# Designing a binder for a Phocaeicola PqqD family protein

Target, a PqqD family protein from Phocaeicola: MKNDKIRPKNGLQLRKIGDRYMIVDSVDGATNLCDVYSLNRTAARIWEYIGENASTFDELAGWLCDTYAVEKETLTRDLERLLVQWETEGLITLIPNG

Starting binder: PEFLEFVKPTSLTDLFAYMVKFRADLDTQTTSGSEEELDEEEEEIYEDLMELLDEILKNRSEEEKEKIKKEFKKILKKQ

This is the structural model for those sequences.
């Protein structure tokens, strides 16, 4: 994960409704309900960022440190947790970097 | 308020609770806007929520989808 480029799985759509963000994964709503995810604005911006350009963890951390006044160690921990959650749910694709 | 929030609702009850929050955010603006402006934004959010619900329920029968959507509409209007 650390050296891989990270991008959203194909076919997922981020929806903004009011001030909230939702993703619907229609591939396997196993109980007749599609998988649905709620994101806050900051998480949604990360999703949009990797959708425009596949990015490594370090590239994302650097961008977030430049954009937000958040302590680097806290940001790195939160970002790692988020990306692990996205991988676990099958929402992202990891591309070997080189 | 978390810096990065990511939540997966696992039941219709949980999903409805998250979707109702779109109404709560709207209510924080009521003192400055006209009621017609608020109604227009509220209607847009309502339409977006109905589209989202249609997508989420696409594997259900049309009868079941209409029943669920009707129940959700009641919850939104009673807020």
């Amino acid at each position: 994960m650390k050296n891989d480029k990270i991008r959203p799985k194909n076919g997922l759509q981020l929806r903004k409704i009011g001030d909230r963000y939702m993703i619907v994964d229609s591939v396997d709503g196993a109980t007749n309900l599609c998988d649905v995810y709620s994101l806050n604005r900051t998480a949604a911006r990360i999703w949009e960022y990797i959708g425009e350009n596949a990015s490594t963890f370090d590239e994302l951390a650097g961008w977030l440190c430049d954009t937000y006044a958040v302590e680097k160690e806290t940001l790195t921990r939160d970002l790692e947790r988020l990306l692990v959650q996205w991988e676990t749910e099958g929402l992202i694709t990891l591309i070997p970097n080189g | 308020p978390e810096f990065l929030e990511f939540v997966k609702p696992t039941s219709l009850t949980d999903l409805f609770a998250y979707m109702v929050k779109f109404r709560a955010d709207l209510d924080t603006q009521t003192t400055s806007g006209s009621e017609e402006e608020l109604d227009e934004e509220e209607e847009e959010i309502y339409e977006d929520l109905m589209e989202l619900l249609d997508e989420i329920l696409k594997n259900r029968s049309e009868e079941e989808k209409e029943k669920i959507k009707k129940e959700f509409k009641k919850i939104l209007k009673k807020q």

All structures and binding outcomes here are computed predictions, not measurements.

## The binder's strand and the loop before it

Q: In round 1, what is the net effect on predicted binding when the starting binder, the initial baseline, receives Lys8→Leu, Asp25→Asn and Glu55→Phe?

A: A large net loss. In the baseline, Lys8 forms salt bridges with target Asp35 and Glu89, Glu55 pairs with target Arg15, and Asp25 lies near the like-charged target Asp19. Losing the salt bridges may outweigh any relief from repulsion, but the variant cannot be placed reliably on the target, so its contacts are unknown.

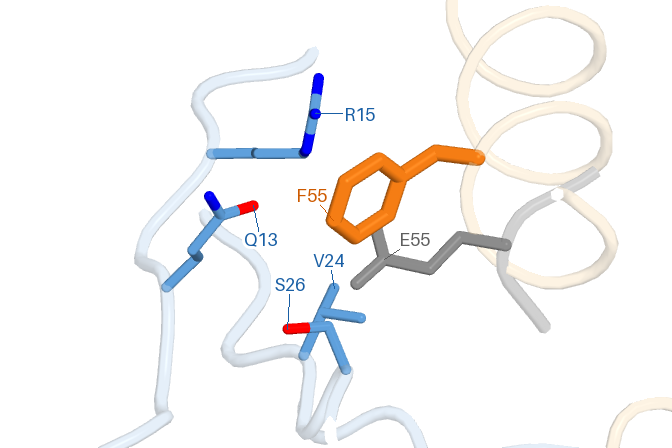
Glu55→Phe near target Arg15, Val24 and Ser26, with the old side chain gray, the new one orange and target residues blue. Each close-up shows one of several predicted models, with close polar atoms joined by dashes; only those that persist from model to model count as bonds in the text.

Q: In round 2, what do Pro1→Ser, Leu4→Met and Pro9→Phe do to predicted binding?

A: They enhance it, and all three carry forward into a new baseline. Pro9, in the binder's strand, only grazed the target. Phe9 packs against target Met22, Val36, Tyr37 and Ser38 and hydrogen-bonds backbone to backbone with Val36, plausibly because it has the amide hydrogen that proline lacks. Met4 trades target Thr42 for Leu79 while keeping Ile46, Asp78 and Leu82. Position 1 makes no lasting contact either way. The credit cannot be divided among the mutations.

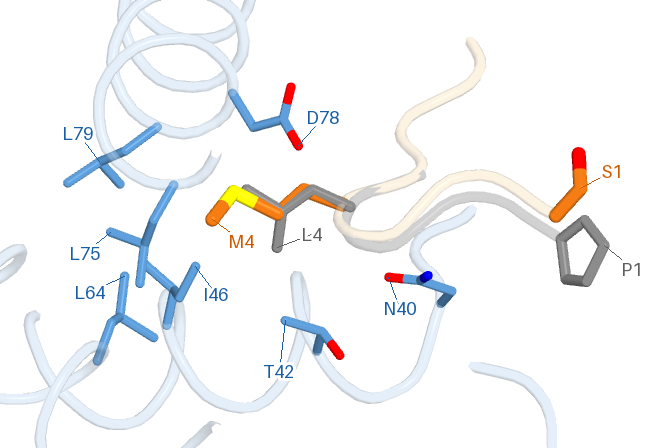
Leu4→Met and Pro1→Ser, with target Thr42, Ile46, Asp78 and Leu79.

Q: In round 3, do Phe6→His, Val7→Leu and Leu12→Ile bring about stronger predicted binding than the baseline's?

A: No, predicted binding weakens sharply. Phe6 sits among target Tyr37, Leu39, Leu82, Gln85, Trp86, Glu89 and Leu91. His6 adds a hydrogen bond to Trp86 but loses Glu89 and Leu91, suggesting that a smaller, polar ring suits this mostly hydrophobic pocket poorly. Leu7 keeps the backbone bond to target Ser38, while Ile12, in the binder's first helix, loses target Leu33.

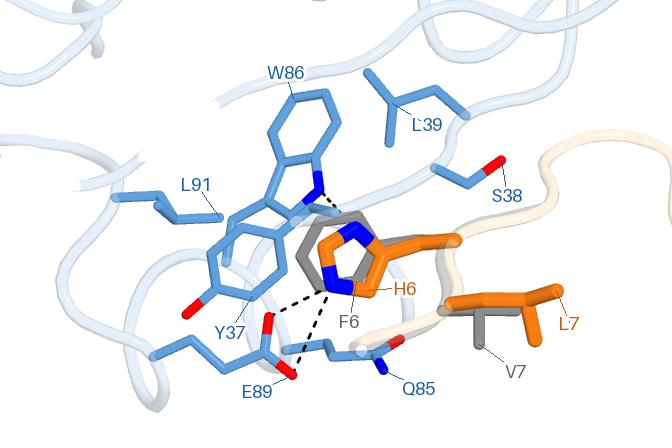
Phe6→His and Val7→Leu, with target Tyr37, Ser38, Trp86 and Leu91.

Q: In round 4, is the effect of Lys8→Ile, Leu15→Ile and Glu55→Tyr on predicted affinity positive, negative or null?

A: Strongly negative. Ile8 still lies against target Tyr37 and Glu89, and Tyr55 against target Val24, but their respective salt bridges to Glu89 and Arg15 are gone. Ile15 settles against target Val36. Packing apparently does not make up for the missing charges, though their separate contributions are unknown.

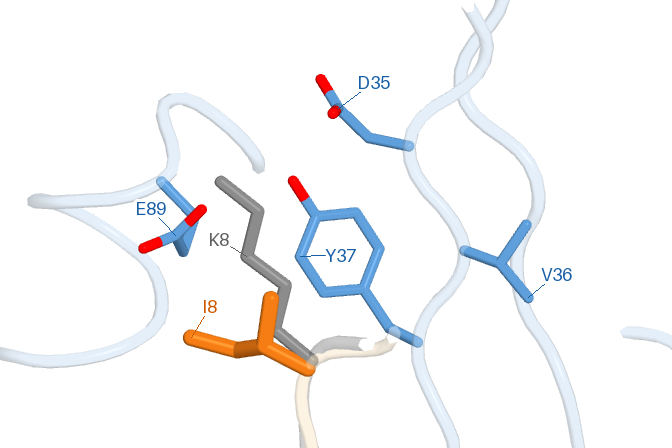
Lys8→Ile beside target Asp35, Tyr37 and Glu89.

Q: In round 5, which label fits the predicted effect of Phe9→Leu, Tyr18→Trp and Glu51→Gln: beneficial, detrimental or neutral?

A: Roughly neutral, so the baseline stays. Leu9 packs only against target Val36 but preserves the backbone bond, hinting that this bond matters more than the ring. Trp18 keeps Tyr18's contacts with target Arg20 and Met22 and hydrogen-bonds to Ser38, which could offset some lost packing. Gln51 gives up a salt bridge to target Arg15.

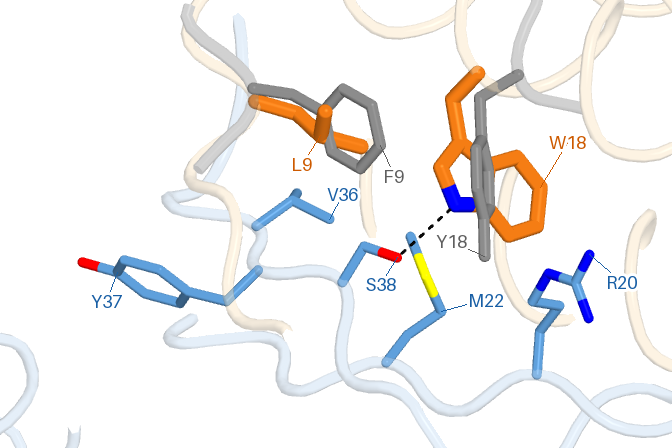
Phe9→Leu and Tyr18→Trp, with target Arg20, Met22, Val36 and Ser38.

## The helical face and the N-terminal loop

Q: In round 6, what is the net effect on predicted binding of altering the baseline with Leu12→Gly, Phe22→Leu and Ile56→Leu?

A: A large net loss. Gly12 has no side chain to meet target Leu33, and glycine tends to destabilize helices. In the second helix, Ile56 covered target Val24, Leu33 and Val36, whereas Leu56 keeps only Val24. Leu22 retains target Ile17 and Arg20. Uncovering the hydrophobic patch around Leu33 is a plausible cause.

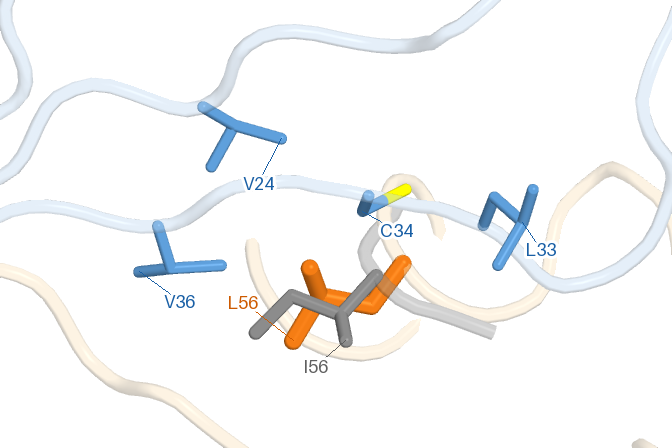
Ile56→Leu near target Val24, Leu33, Cys34 and Val36.

Q: In round 7, how do Phe3→Tyr, Leu12→Phe and Ile45→Ala change predicted binding?

A: They impair it. Tyr3 keeps the backbone bonds to target Asn40 and Thr42 but loses Phe3's packing against Thr42, Tyr68 and Val70, perhaps because the hydroxyl does not fit there. Phe12 still reaches target Leu33. Ile45 rested on target Gly18, which the shorter Ala45 only brushes.

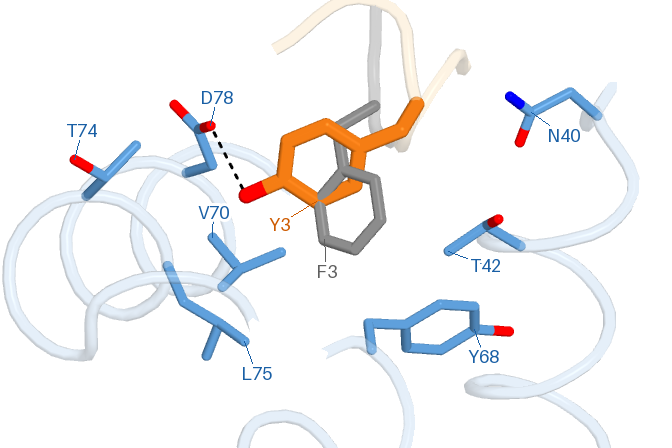
Phe3→Tyr, with target Asn40, Thr42, Tyr68 and Val70.

Q: In round 8, do Leu15→Met, Leu52→Met and Glu55→Asn give stronger predicted binding than the baseline?

A: No, it weakens. The short, neutral Asn55 loses both the salt bridge to target Arg15 and the packing against Val24. Met52 keeps target Ile17 and Met22 but exchanges Arg15 for Val24, and Met15 loses Leu15's faint contacts. Binder Leu12 also slips off target Leu33, so the cost may be spread across the helical face.

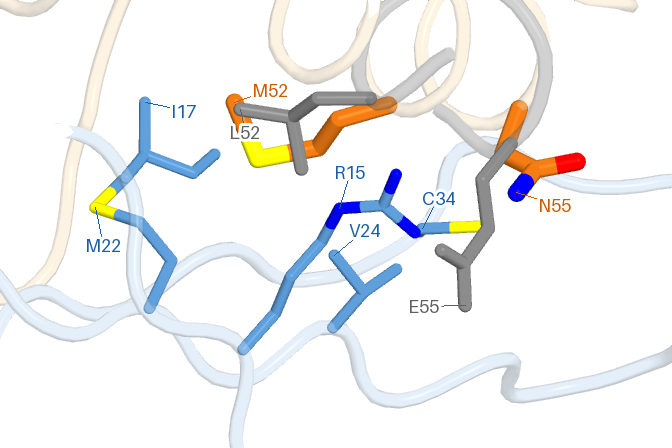
Leu52→Met and Glu55→Asn, with target Arg15, Ile17, Met22 and Val24.

## The aromatic side chains and the strand

Q: In round 9, do Glu2→Leu, Phe6→Tyr and Phe22→Asp have a positive, negative or null effect on predicted affinity?

A: A strongly negative one. Tyr6 loses target Leu82, Glu89 and Leu91, consistent with a pocket that tolerates polar groups poorly. Asp22 gains a salt bridge to target Arg20 but abandons Ile17, and binder Asp25 loses its own bridge to Arg20, so one ion pair merely replaces another. Leu2 preserves the backbone bond to target Asn40.

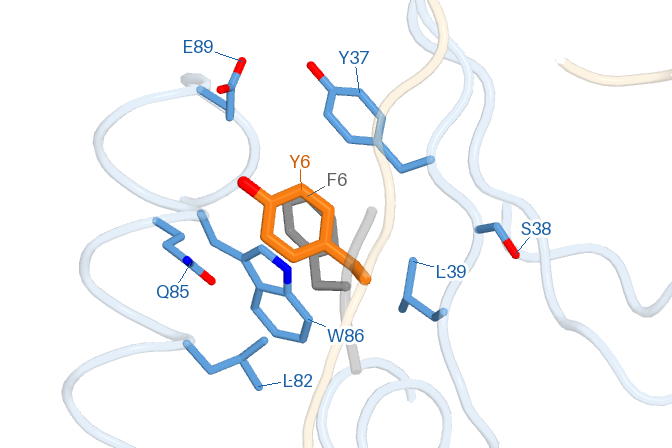
Phe6→Tyr among target Tyr37, Leu39, Leu82 and Trp86.

Q: In round 10, is the combination of Glu2→His, Phe3→Tyr and Lys8→Leu predicted to be beneficial, detrimental or neutral?

A: Highly detrimental. Leu8 keeps target Tyr37 but loses both packing and charge pairing with Glu89. Tyr3 touches target Thr42 and Asp78 yet again misses Tyr68 and Val70, and His2 loses the backbone bond to target Asn40. Both loop and strand give up contacts, and either could account for the drop.

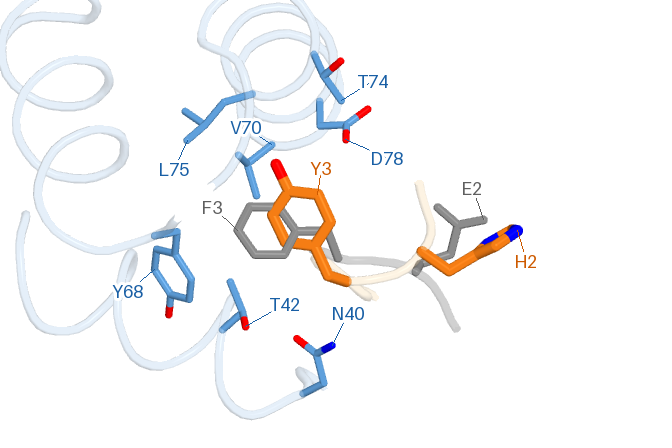
Phe3→Tyr and Glu2→His, with target Asn40, Thr42, Tyr68 and Asp78.

Q: In round 11, what net effect do Lys8→Leu, Leu12→Ala and Gln29→Asn have on predicted binding?

A: A large net loss. No dependable bound arrangement emerges, so only the old contacts offer clues. Gln29 hardly met target Asp19, whereas Lys8 paired with target Glu89 and Leu12 covered target Leu33. Removing that charge and that hydrophobic bulk seems the likelier explanation.

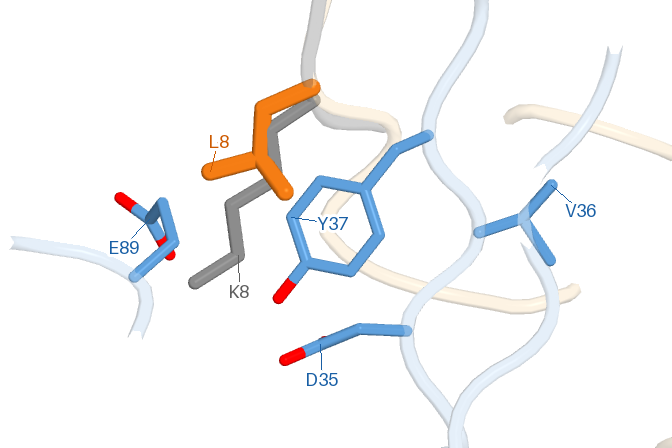
Lys8→Leu, with target Asp35, Val36, Tyr37 and Glu89.

## The binder's second helix

Q: In round 12, what happens to predicted binding with Ile45→Val, Leu49→Met and Ile56→Val?

A: It is greatly enhanced, and this variant becomes the baseline. Val56 keeps target Val24, Leu33 and Val36 and forms a backbone bond with Cys34, present in the starting design but absent from the previous baseline. Binder Leu52 also gains target Val24. Valine, smaller than isoleucine but similarly β-branched, may let the helix seat better. However, Val45 and Met49 only skim target Ile17, and binder Glu55 loses its salt bridge to target Arg15. The contacts do not fully explain so large a gain, and no mutation is isolated.

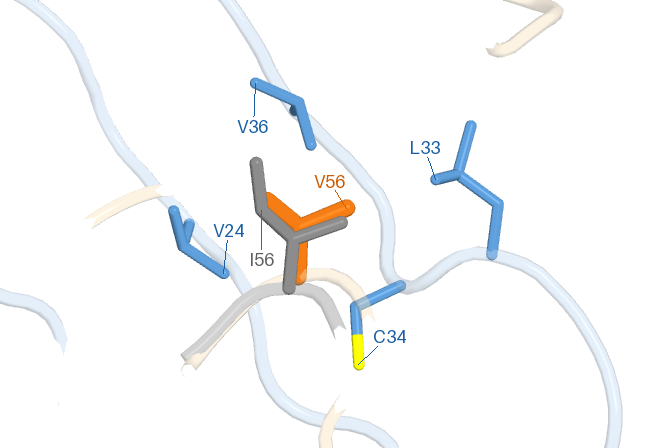
Ile56→Val beside target Val24, Leu33, Cys34 and Val36.

## The loop, the strand and their target partners

Q: In round 13, do Glu5→Asp, Leu26→Phe and Ile68→Val strengthen predicted binding over the baseline?

A: No, it roughly matches the baseline, which is retained. Asp5 reproduces Glu5's packing and hydrogen bonds with target Asn40. These bonds involve the backbone, which may be why a shorter side chain is tolerated. Binder positions 26 and 68 have no persistent target contact before or after.

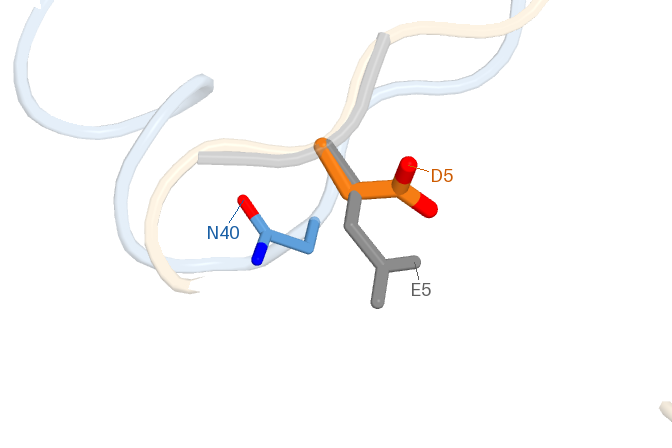
Glu5→Asp next to target Asn40.

Q: In round 14, is predicted affinity affected positively, negatively or not at all by Phe6→Tyr, Val7→Thr and Leu12→Asp?

A: Very negatively. Tyr6 again loses target Leu82 and Leu91. Asp12 puts a charge where leucine met target Leu33 and scarcely touches it. Thr7 maintains the backbone bond to target Ser38. Polar groups at two hydrophobic sites probably contribute to the loss.

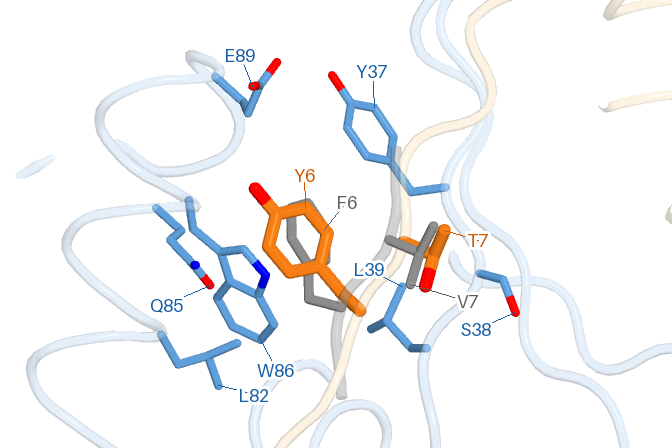
Phe6→Tyr and Val7→Thr, with target Ser38, Leu39, Leu82 and Trp86.

Q: In round 15, which label suits Lys8→Gln, Met49→Leu and Leu57→Arg in the prediction: beneficial, detrimental or neutral?

A: Detrimental, by a wide margin. Gln8 stays against target Tyr37 and hydrogen-bonds to Glu89, but this apparently cannot replace the salt bridge. Leu49 and Arg57, like their predecessors, make only glancing contacts. Binder Phe9 also loses target Met22 and Tyr37, and binder Leu12 loses target Leu33, suggesting that the disturbance spreads along the strand.

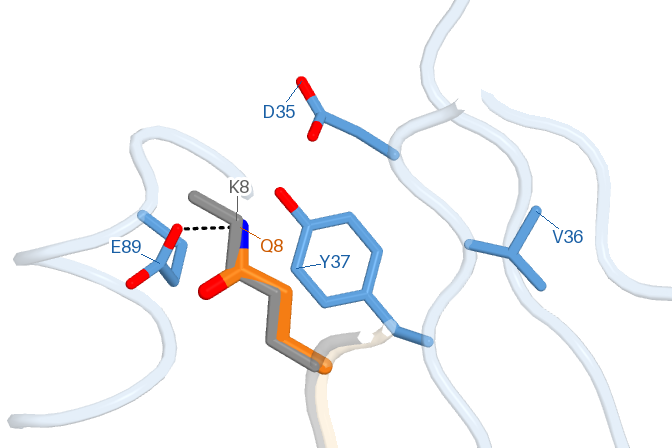
Lys8→Gln near target Asp35, Tyr37 and Glu89.

Q: In round 16, what is the net effect on predicted binding of giving the baseline Glu2→Met, Phe6→Asn and Lys8→Gln?

A: A large net loss. Small, polar Asn6 largely vacates the pocket, only grazing target Tyr37, Ser38 and Gln85. Gln8 hydrogen-bonds to target Asp35 and Tyr37 but loses Glu89, and Met2 lets go of target Asn40. A new backbone bond between binder Thr10 and target Cys34 evidently does not compensate.

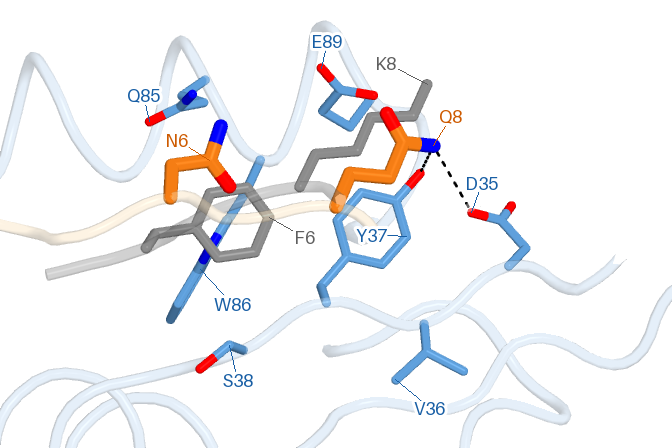
Phe6→Asn and Lys8→Gln, with target Asp35, Tyr37, Trp86 and Glu89.

## The target's Ile17–Arg20 turn

Q: In round 17, what do Phe22→Trp, Asp25→Ala and Glu51→Asp do to predicted binding?

A: They impair it. Trp22 meets target Ile17 and Arg20 as Phe22 did, so its larger ring finds no new partner. Ala25 gives up the salt bridge to target Arg20, and position 51 remains at the fringe of target Arg15. The missing bridge may contribute, as may contacts lost between binder Leu12 and target Leu33 and between binder Tyr18 and target Ser38.

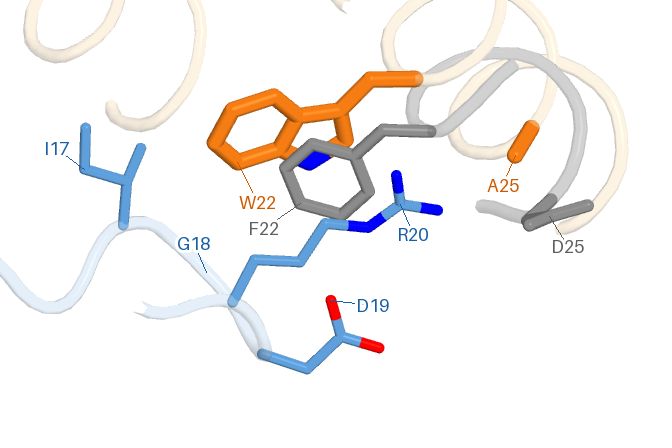
Phe22→Trp and Asp25→Ala beside target Ile17, Gly18, Asp19 and Arg20.

## The interface as a whole

The best design comes from round 12 and carries Pro1→Ser, Leu4→Met, Pro9→Phe, Ile45→Val, Leu49→Met and Ile56→Val. It is predicted to bind far better than the start, with a confidently modelled interface.

Final binder: SEFMEFVKFTSLTDLFAYMVKFRADLDTQTTSGSEEELDEEEEEVYEDMMELLDEVLKNRSEEEKEKIKKEFKKILKKQ

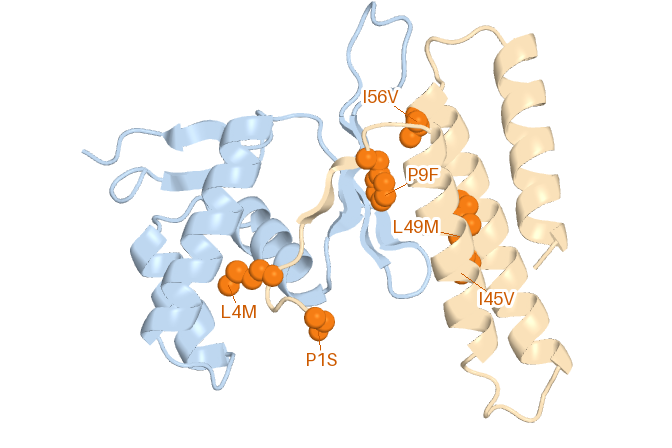
The final complex, with the target pale blue, the binder pale orange and side chains that differ from the start as orange spheres.

Because the mutations came in groups, preferences at single positions are inferences. The predictions favor a binder strand that pairs with target Val36, Ser38 and Asn40 through the backbone at positions 9, 7 and 5, with a hydrophobic residue rather than proline at 9. Phe6 fills the pocket around target Leu39, Leu82, Trp86 and Leu91, while Lys8 supplies a positive charge for target Glu89. Every variant that replaces either is predicted to bind far worse. In the preceding loop, the favored design places Phe3 against target Tyr68 and Val70, and Met4 against target Ile46, Leu79 and Leu82.

On the helices, the predictions favor Leu12 and a compact, β-branched Val56 over target Leu33, Phe22 and Leu52 against target Ile17, Asp25 opposite target Arg20, and Glu55 beside target Arg15 and Val24, even without a salt bridge. They argue against polar side chains at 6, uncharged ones at 8, tyrosine at 3, leucine at 56, and tiny or charged residues at 12.